Researcher: The target is an MPN domain-containing protein from Chloroflexota.

Target sequence: MESLKLLRRHLQEMQDHIFQNLPEEACGMLGGRENQVNVVIPITNQAHSPVRYYMEPVEMLKAFEWLEEIQMEMIATFHSHPLGPLQPSETDIQEFAYPGTAMLIWSPVYENHWDVKGFIIEGSDYREIPLIVLES

Starting minibinder: LDRSLSRRARRRARLRDLVARFPGITEEDVRALVEYFMETSGGEDNTEEERRALEEELFALLQ

Co-folded model of the target and the binder:
């Protein structure tokens, strides 16, 4: 995957979910086709922690089954780092179970300013990919 | 013909794949996943024997 395309409303949906769960990490799945996001699926962080996330497994199974039903797939995950940094942690790299799927990370970069970046996990390393924000 | 091997079989394969891939899944998570699977599978093969067999299969993945 060379880039991920999403709409401004998808960014807003992720941000709303993240802000509703502060100070804990929030997480979820992004469904779509190829490299285009069509749906944002917020998932409960069962870890209930500001420094870790663990997607609730029944919610994940429901999400995978729903995506299959609508002929889409999980093309990315997203989660937040409320305490920074805006990059994958060692745990994020080692525990990521879905090679080829993008990982989006949200984090504050200064004061109340949040940013988001997309990554592909490759073995014990990662590379950043562009997020292409489309209108509407 | 293979497509009718069946919605239940495909759903079971996805459940197994999630448990096998996702690190840190507990026995309680497996029980919750199996409960959801059985409750949403229709009633035909929704027996206590089948539930236990599925749990044992998935518990073996947690080693």
């Amino acid at each position: 995957m060379e880039s991920l395309k999403l709409l401004r409303r998808h960014l807003q949906e992720m941000q709303d979910h993240i802000f509703q769960n502060l100070p804990e990490e929030a997480c979820g799945m992004l469904g779509g086709r190829e490299n285009q996001v069509n749906v944002v699926i917020p998932i409960t962080n069962q870890a209930h922690s500001p420094v870790r996330y663990y997607m609730e497994p029944v919610e994940m199974l429901k999400a995978f089954e729903w995506l299959e039903e609508i002929q889409m797939e999980m093309i990315a995950t997203f989660h937040s780092h409320p305490l920074g940094p805006l990059q994958p942690s060692e745990t994020d790299i080692q525990e990521f179970a879905y090679p080829g799927t993008a990982m989006l990370i949200w984090s504050p970069v200064y004061e109340n300013h949040w940013d988001v970046k997309g990554f592909i996990i490759e073995g014990s390393d990662y590379r950043e990919i562009p997020l292409i924000v489309l209108e509407s | 013909l293979d497509r009718s091997l069946s919605r239940r079989a495909r759903r079971r394969a996805r459940l197994r794949d999630l448990v096998a891939r996702f690190p840190g899944i507990t026995e309680e998570d497996v029980r919750a996943l199996v409960e959801y699977f059985m409750e949403t599978s229709g009633g035909e093969d929704n027996t206590e024997e089948e539930r236990r067999a599925l749990e044992e299969e998935l518990f073996a993945l947690l080693q």

Modeller: All structures and binding effects here are model predictions, so experiments might show something different.

Researcher: The first step is p.Leu15Phe, in the binder's first helix. What happens?

Modeller: The modelled interface deteriorates sharply. Leu15 only grazes the target's Leu61, and with phenylalanine the binder has no reliable placement. A rigid aromatic ring may be too bulky here. The starting design remains the template, the best design so far on which each edit is made.

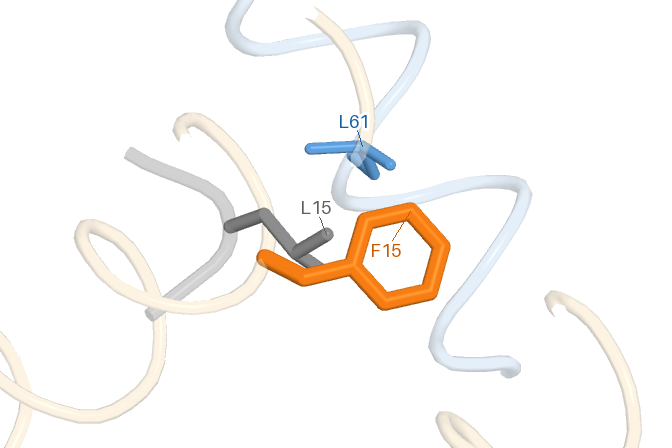
The p.Leu15Phe edit beside target Leu61, with the old side chain in gray, the new one in orange and target residues in blue. Each close-up shows one of several predicted models, with close polar atoms joined by dashes; the text counts only contacts that most of the models share.

Researcher: What about p.Arg10Lys/p.Leu33Glu, in the first and second helices?

Modeller: That is a large predicted loss. Binder Arg10 hardly reaches target Glu68, whereas Leu33 rests against the target's Pro57, Val58 and Leu61. The variant cannot be placed with confidence. Burying a charge against that nonpolar patch is the likelier cause, though the two edits are not separated.

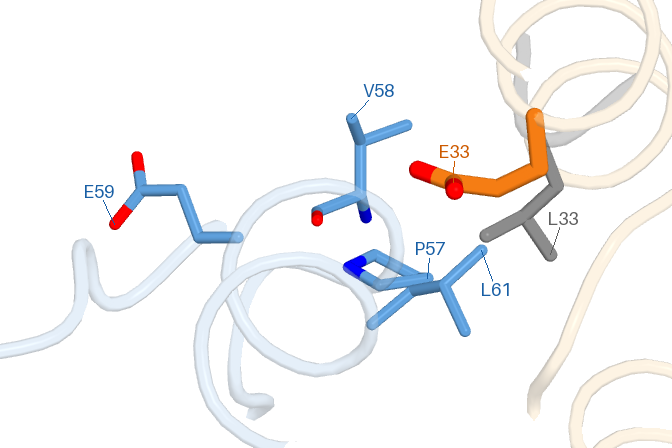
The p.Leu33Glu edit, overlaid on the template's pose, with target Pro57, Val58, Glu59 and Leu61.

Researcher: How does p.Leu15Val fare?

Modeller: The modelled interface improves. Valine packs against target Leu61, which leucine only brushed. Its compact, branched side chain may fit the space between the helices more neatly while keeping the contact hydrophobic. This variant becomes the template.

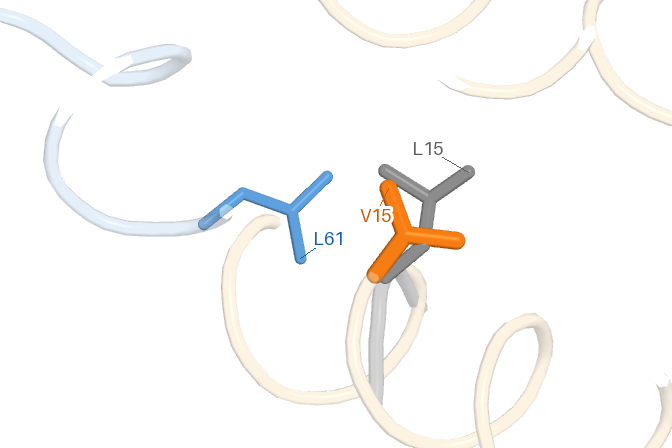
The p.Leu15Val edit next to target Leu61.

Researcher: Next is p.Pro23Tyr/p.Tyr36Asp, in the connecting loop and the second helix.

Modeller: A heavy predicted loss follows. In the template, Pro23 lies against target Glu95, while Tyr36 covers the target's Val58, Leu61 and Lys62 and hydrogen bonds to its Glu65. No dependable bound arrangement emerges for the variant. Aspartate is too short to cover that surface and could repel Glu65, but losing the proline may also matter.

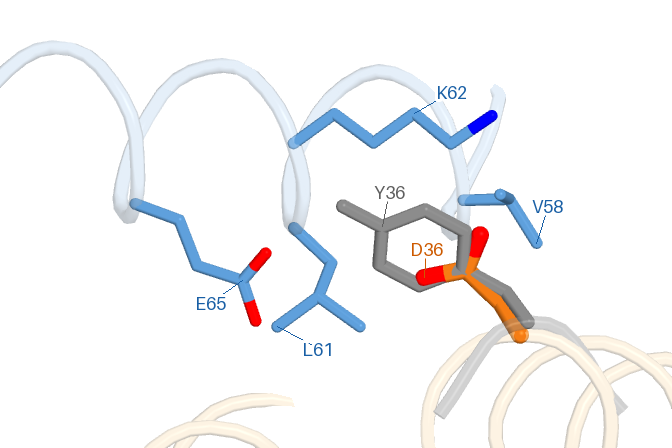
The p.Tyr36Asp edit with target Val58, Leu61, Lys62 and Glu65.

Researcher: And p.Arg14Tyr, in the first helix?

Modeller: The modelled interface deteriorates greatly. Arg14 lies along the target's Leu61 and Phe64, a reminder that arginine can pack as well as carry charge. With tyrosine, the binder's position becomes uncertain. Perhaps a stiff ring cannot follow the surface as the flexible arginine does.

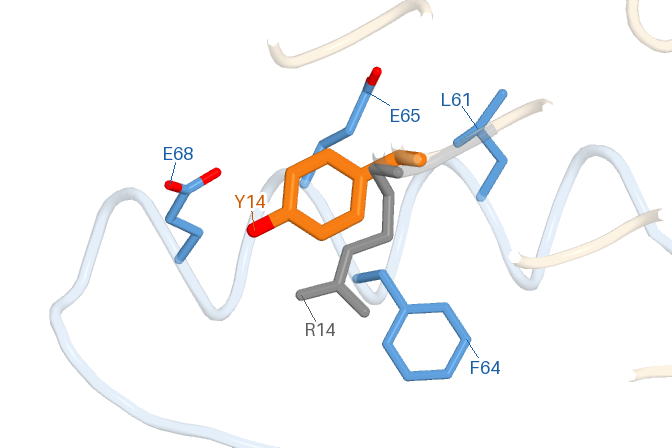
The p.Arg14Tyr edit among target Leu61, Phe64, Glu65 and Glu68.

Researcher: What does p.Asp29Met do in the second helix?

Modeller: It brings a large predicted loss. Asp29 hydrogen bonds to target Tyr54 and packs against both that residue and Pro57. Methionine keeps the packing and reaches target Gln46, but the hydrogen bond goes. Binder Leu18 also trades target Phe64 for Pro57. The polar bond seems to be worth more than added nonpolar contact.

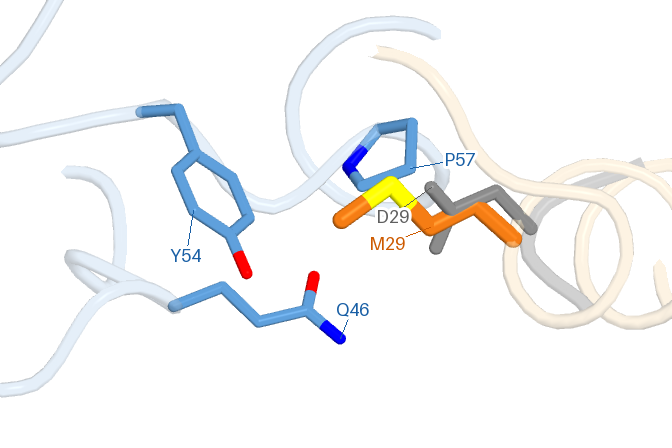
The p.Asp29Met edit with target Gln46, Tyr54 and Pro57.

Researcher: Suppose the step is p.Pro23Asn/p.Tyr36His.

Modeller: Then the modelled interface deteriorates severely. The binder has no convincing placement, so the contacts of its Pro23 and Tyr36 have no clear replacements. Histidine is aromatic but smaller than tyrosine, and may not span the distance from target Val58 to Glu65. Asparagine could also loosen the loop.

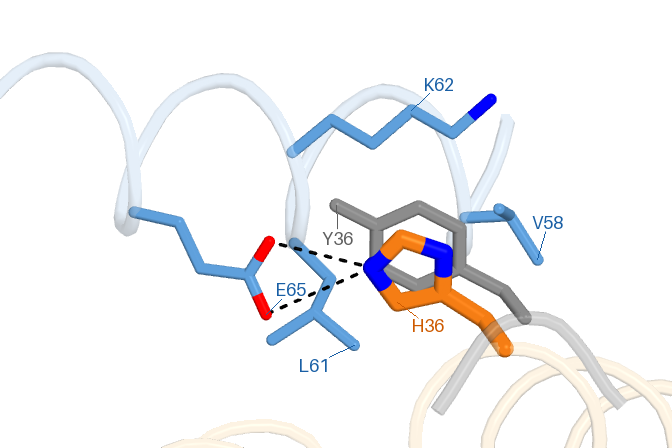
The p.Tyr36His edit facing target Val58, Leu61, Lys62 and Glu65.

Researcher: How about p.Arg31Glu/p.Tyr36Glu, both in the second helix?

Modeller: The predicted loss is large, with no trustworthy complex. Arg31 has no consistent contact with the target, so suspicion falls on replacing the Tyr36 ring with an acid near target Glu65. Reversing the charge at binder position 31 could still affect the helix itself.

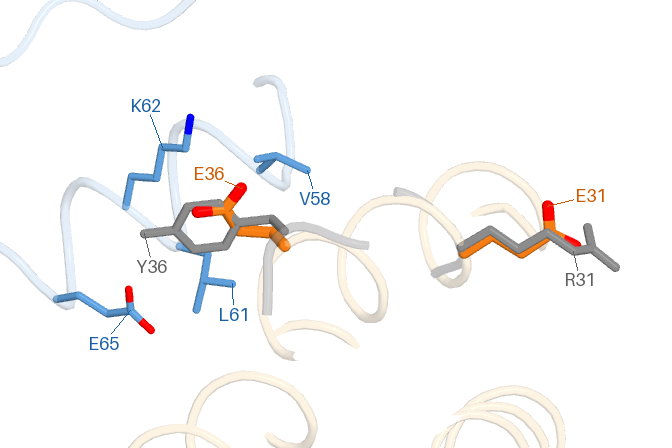
The p.Arg31Glu/p.Tyr36Glu edits with target Val58, Leu61, Lys62 and Glu65.

Researcher: What comes of p.Phe22Val, in the connecting loop?

Modeller: The modelled interface holds about level. Phe22 sits against the target's Tyr54, Met55, Pro57 and Met60, while valine only skims its Tyr54 and Tyr98. The contacts do not explain why giving up so much packing costs so little. The template keeps phenylalanine at this step.

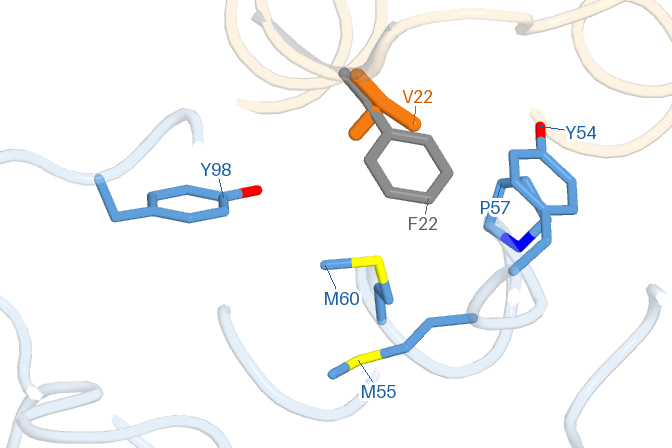
The p.Phe22Val edit with target Tyr54, Met55, Pro57, Met60 and Tyr98.

Researcher: And p.Ile25Arg/p.Leu33Pro, in that loop and the second helix?

Modeller: Together they give a steep predicted loss. Binder residue 25 shifts from target Pro57 to Tyr54, and Pro33 scarcely meets the patch that leucine covered. The binder's Leu18, Phe22 and Pro23 lose contact with target Phe64, Met55 and Glu95 respectively, although its Arg21 and Tyr36 gain some packing. Proline lacks a backbone hydrogen bond donor and may distort the helix, but the arginine could contribute too.

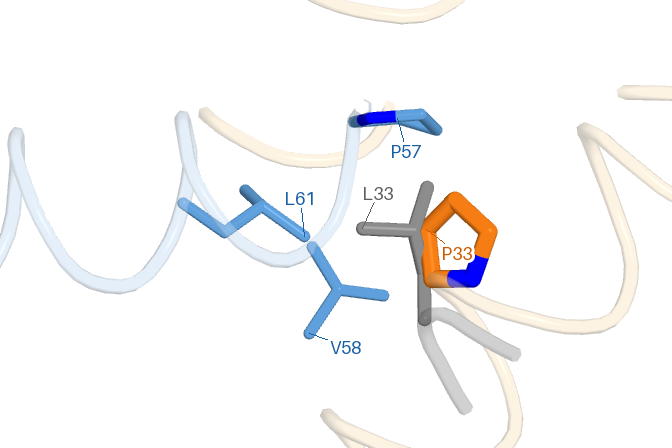
The p.Leu33Pro edit beside target Pro57, Val58 and Leu61.

Researcher: What about p.Leu1Asn/p.Tyr36Lys?

Modeller: The modelled interface deteriorates drastically, and the binder finds no well-defined position. Leu1, at its amino terminus, makes no lasting target contact, which points toward the Tyr36 edit without proving it. Lysine could in principle pair with target Glu65, but it lacks the ring's broad packing face.

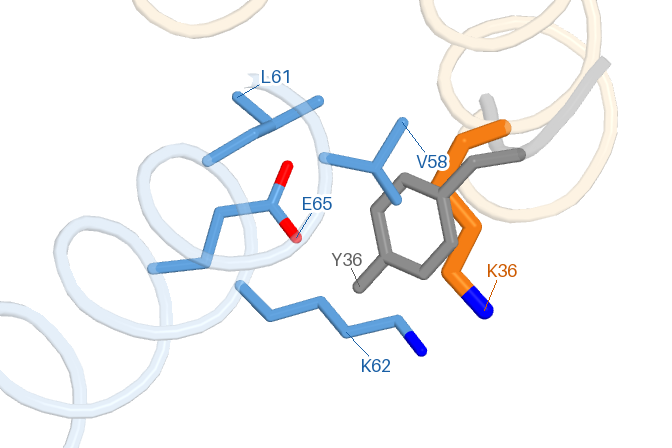
The p.Tyr36Lys edit with target Val58, Leu61, Lys62 and Glu65.

Researcher: The next step changes neighbours in the second helix, p.Ala32Arg/p.Leu33Val.

Modeller: That yields a predicted gain. Ala32 only brushes target Val58, whereas arginine hydrogen bonds to the target's Gln46 and forms a salt bridge with its Glu56. Val33 keeps target Pro57 but gives up Val58 and Leu61. Elsewhere, binder Arg21 gains packing on target Ala97, and binder Arg11 loses its packing on Glu65. The new polar links plausibly outweigh the smaller hydrophobic contact, though neither edit is seen alone. Both enter the template.

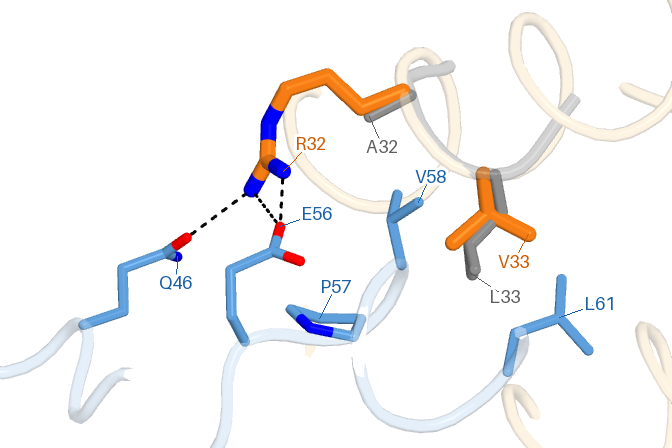
The p.Ala32Arg/p.Leu33Val edits with target Gln46, Glu56, Pro57, Val58 and Leu61.

Researcher: What happens with p.Val15Leu/p.Phe22Gln?

Modeller: The modelled interface improves, and this becomes the template. Gln22 keeps phenylalanine's packing on target Tyr54, drops Pro57 and Met60, and hydrogen bonds to the backbone of target Met55. Leu15 again only grazes target Leu61, while binder Arg11 and Val33 pick up packing on target Glu65 and Val58 respectively. An amide may suit the available backbone of this target loop. Since valine outperformed leucine earlier, glutamine is the likelier contributor, but the surroundings have changed and the credit stays with the pair.

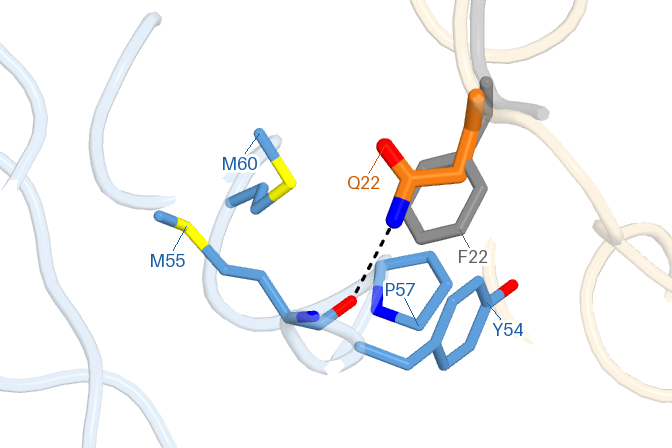
The p.Phe22Gln edit with target Tyr54, Met55, Pro57 and Met60.

Researcher: How do the loop edits p.Ile25Met/p.Thr47Ser fare?

Modeller: The prediction is essentially unchanged. Methionine rests on target Pro57 as isoleucine does, and binder residue 47 makes no steady contact in either form. Binder Leu18 loses target Phe64, and Gln22 loses its bond to the target backbone, so that bond may not be decisive. Neither edit is carried forward.

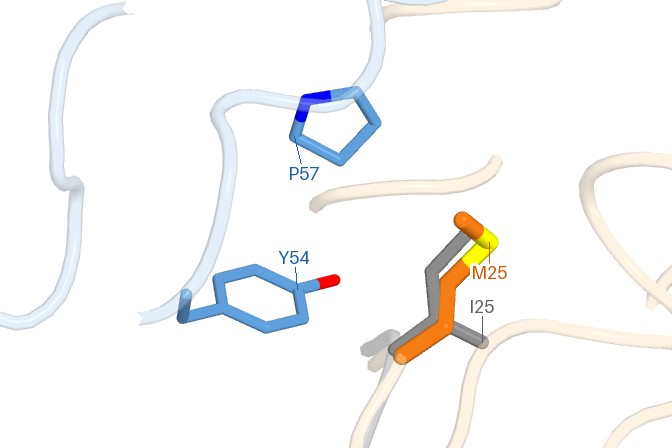
The p.Ile25Met edit near target Tyr54 and Pro57.

Researcher: And p.Arg21Phe/p.Tyr36Leu, in the first and second helices?

Modeller: A large predicted loss results. Phe21 still touches target Ala97, but lacks arginine's hydrogen bond to that backbone and its packing on Tyr98. Leu36 keeps the target's Leu61 and Lys62 but loses Val58 and the bond to Glu65. The binder's Arg32 and Val33 gain packing, while its Arg7 loses a salt bridge to target Glu69 and its Asp29 loses some contacts. Nonpolar replacements seem to do only part of the job, though the cost cannot be divided between them.

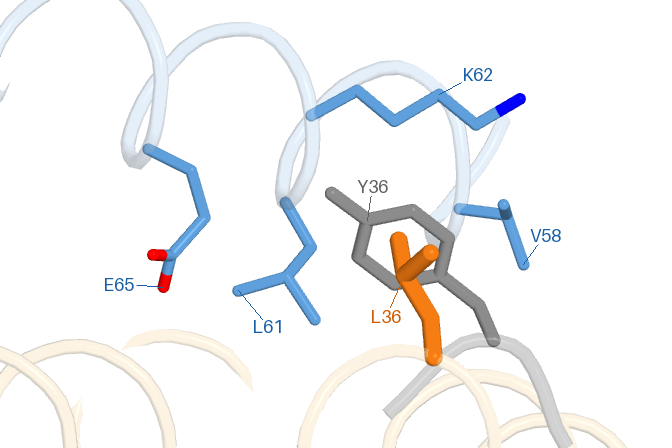
The p.Tyr36Leu edit against target Val58, Leu61, Lys62 and Glu65.

Researcher: What does p.Arg11Asn/p.Asp29Ser do in those same helices?

Modeller: The modelled interface deteriorates. Asn11 hardly reaches target Glu65, with which arginine formed a salt bridge. Ser29 only skims the target's Gln46 and Pro57, without aspartate's hydrogen bonds to Gln46 and Tyr54, and binder Arg32 also lets go of Gln46. Both replacements are probably too short. New links, including binder Arg14 to target Glu68 and the binder's Ile25 backbone to target Tyr54, may soften the loss.

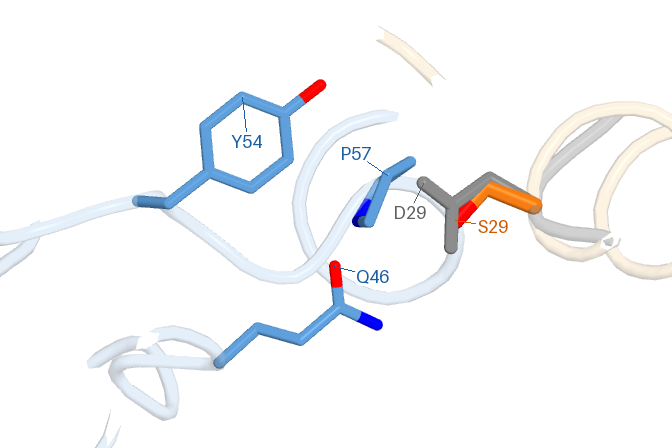
The p.Asp29Ser edit with target Gln46, Tyr54 and Pro57.

Researcher: What about p.Pro23Lys, in the connecting loop?

Modeller: There is no clear predicted gain or loss. Lysine packs against target Glu95 as proline does, with no salt bridge despite their opposite charges. Binder Arg7 loses its bridge to target Glu69 at little apparent cost. The template stays as it is.

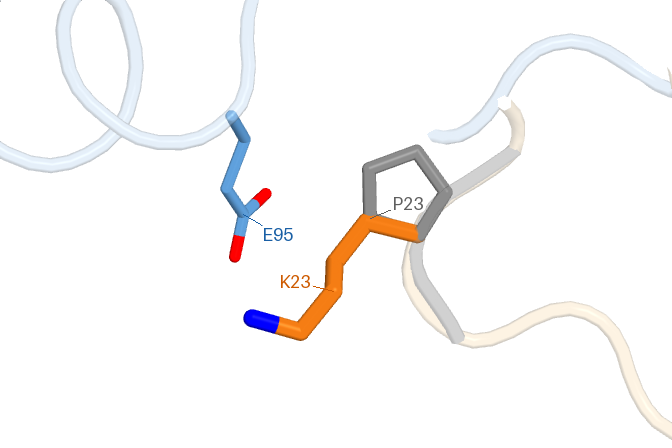
The p.Pro23Lys edit beside target Glu95.

Researcher: Which design is best overall?

Modeller: The template left by p.Val15Leu/p.Phe22Gln, a large predicted gain over the start with a confidently modelled interface. Position 15 is leucine again, so the net difference is p.Phe22Gln/p.Ala32Arg/p.Leu33Val.

Its sequence: LDRSLSRRARRRARLRDLVARQPGITEEDVRRVVEYFMETSGGEDNTEEERRALEEELFALLQ

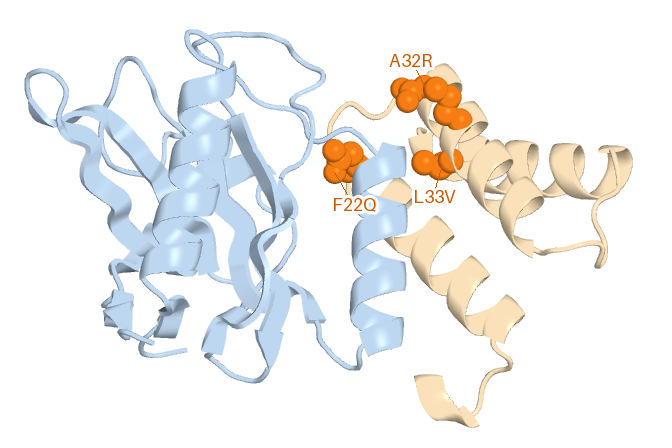
The whole final complex, with the target in pale blue, the binder in pale orange and side chains that differ from the start as orange spheres.

Researcher: So what does this target want from a binder?

Modeller: The predictions favor covering the target's nonpolar patch of Pro57, Val58, Met60, Leu61 and Phe64 with the binder's Arg14, Leu18, Ile25, Val33 and Tyr36. That suggests a long, flexible side chain at 14, aliphatic ones at 18, 25 and 33, and at 36 a ring that also hydrogen bonds. Every variant lacking Tyr36 shows a large predicted loss, although each carries a second edit.

Around that patch, they favor polar side chains with enough reach: binder Arg11 for target Glu65, Arg21 for the target's Ala97 backbone, Asp29 for its Gln46 and Tyr54, and Arg32 for its Gln46 and Glu56. The binder's loop is more permissive, with glutamine at 22 in the best design and room for Val22, Lys23 or Met25.

On the binder, they disfavor tyrosine at 14, phenylalanine at 15 and methionine at 29. Less directly, the paired edits argue against glutamate or proline at 33, and against shortening residues 11 and 29 or removing the hydrogen bonding groups at 21 and 36.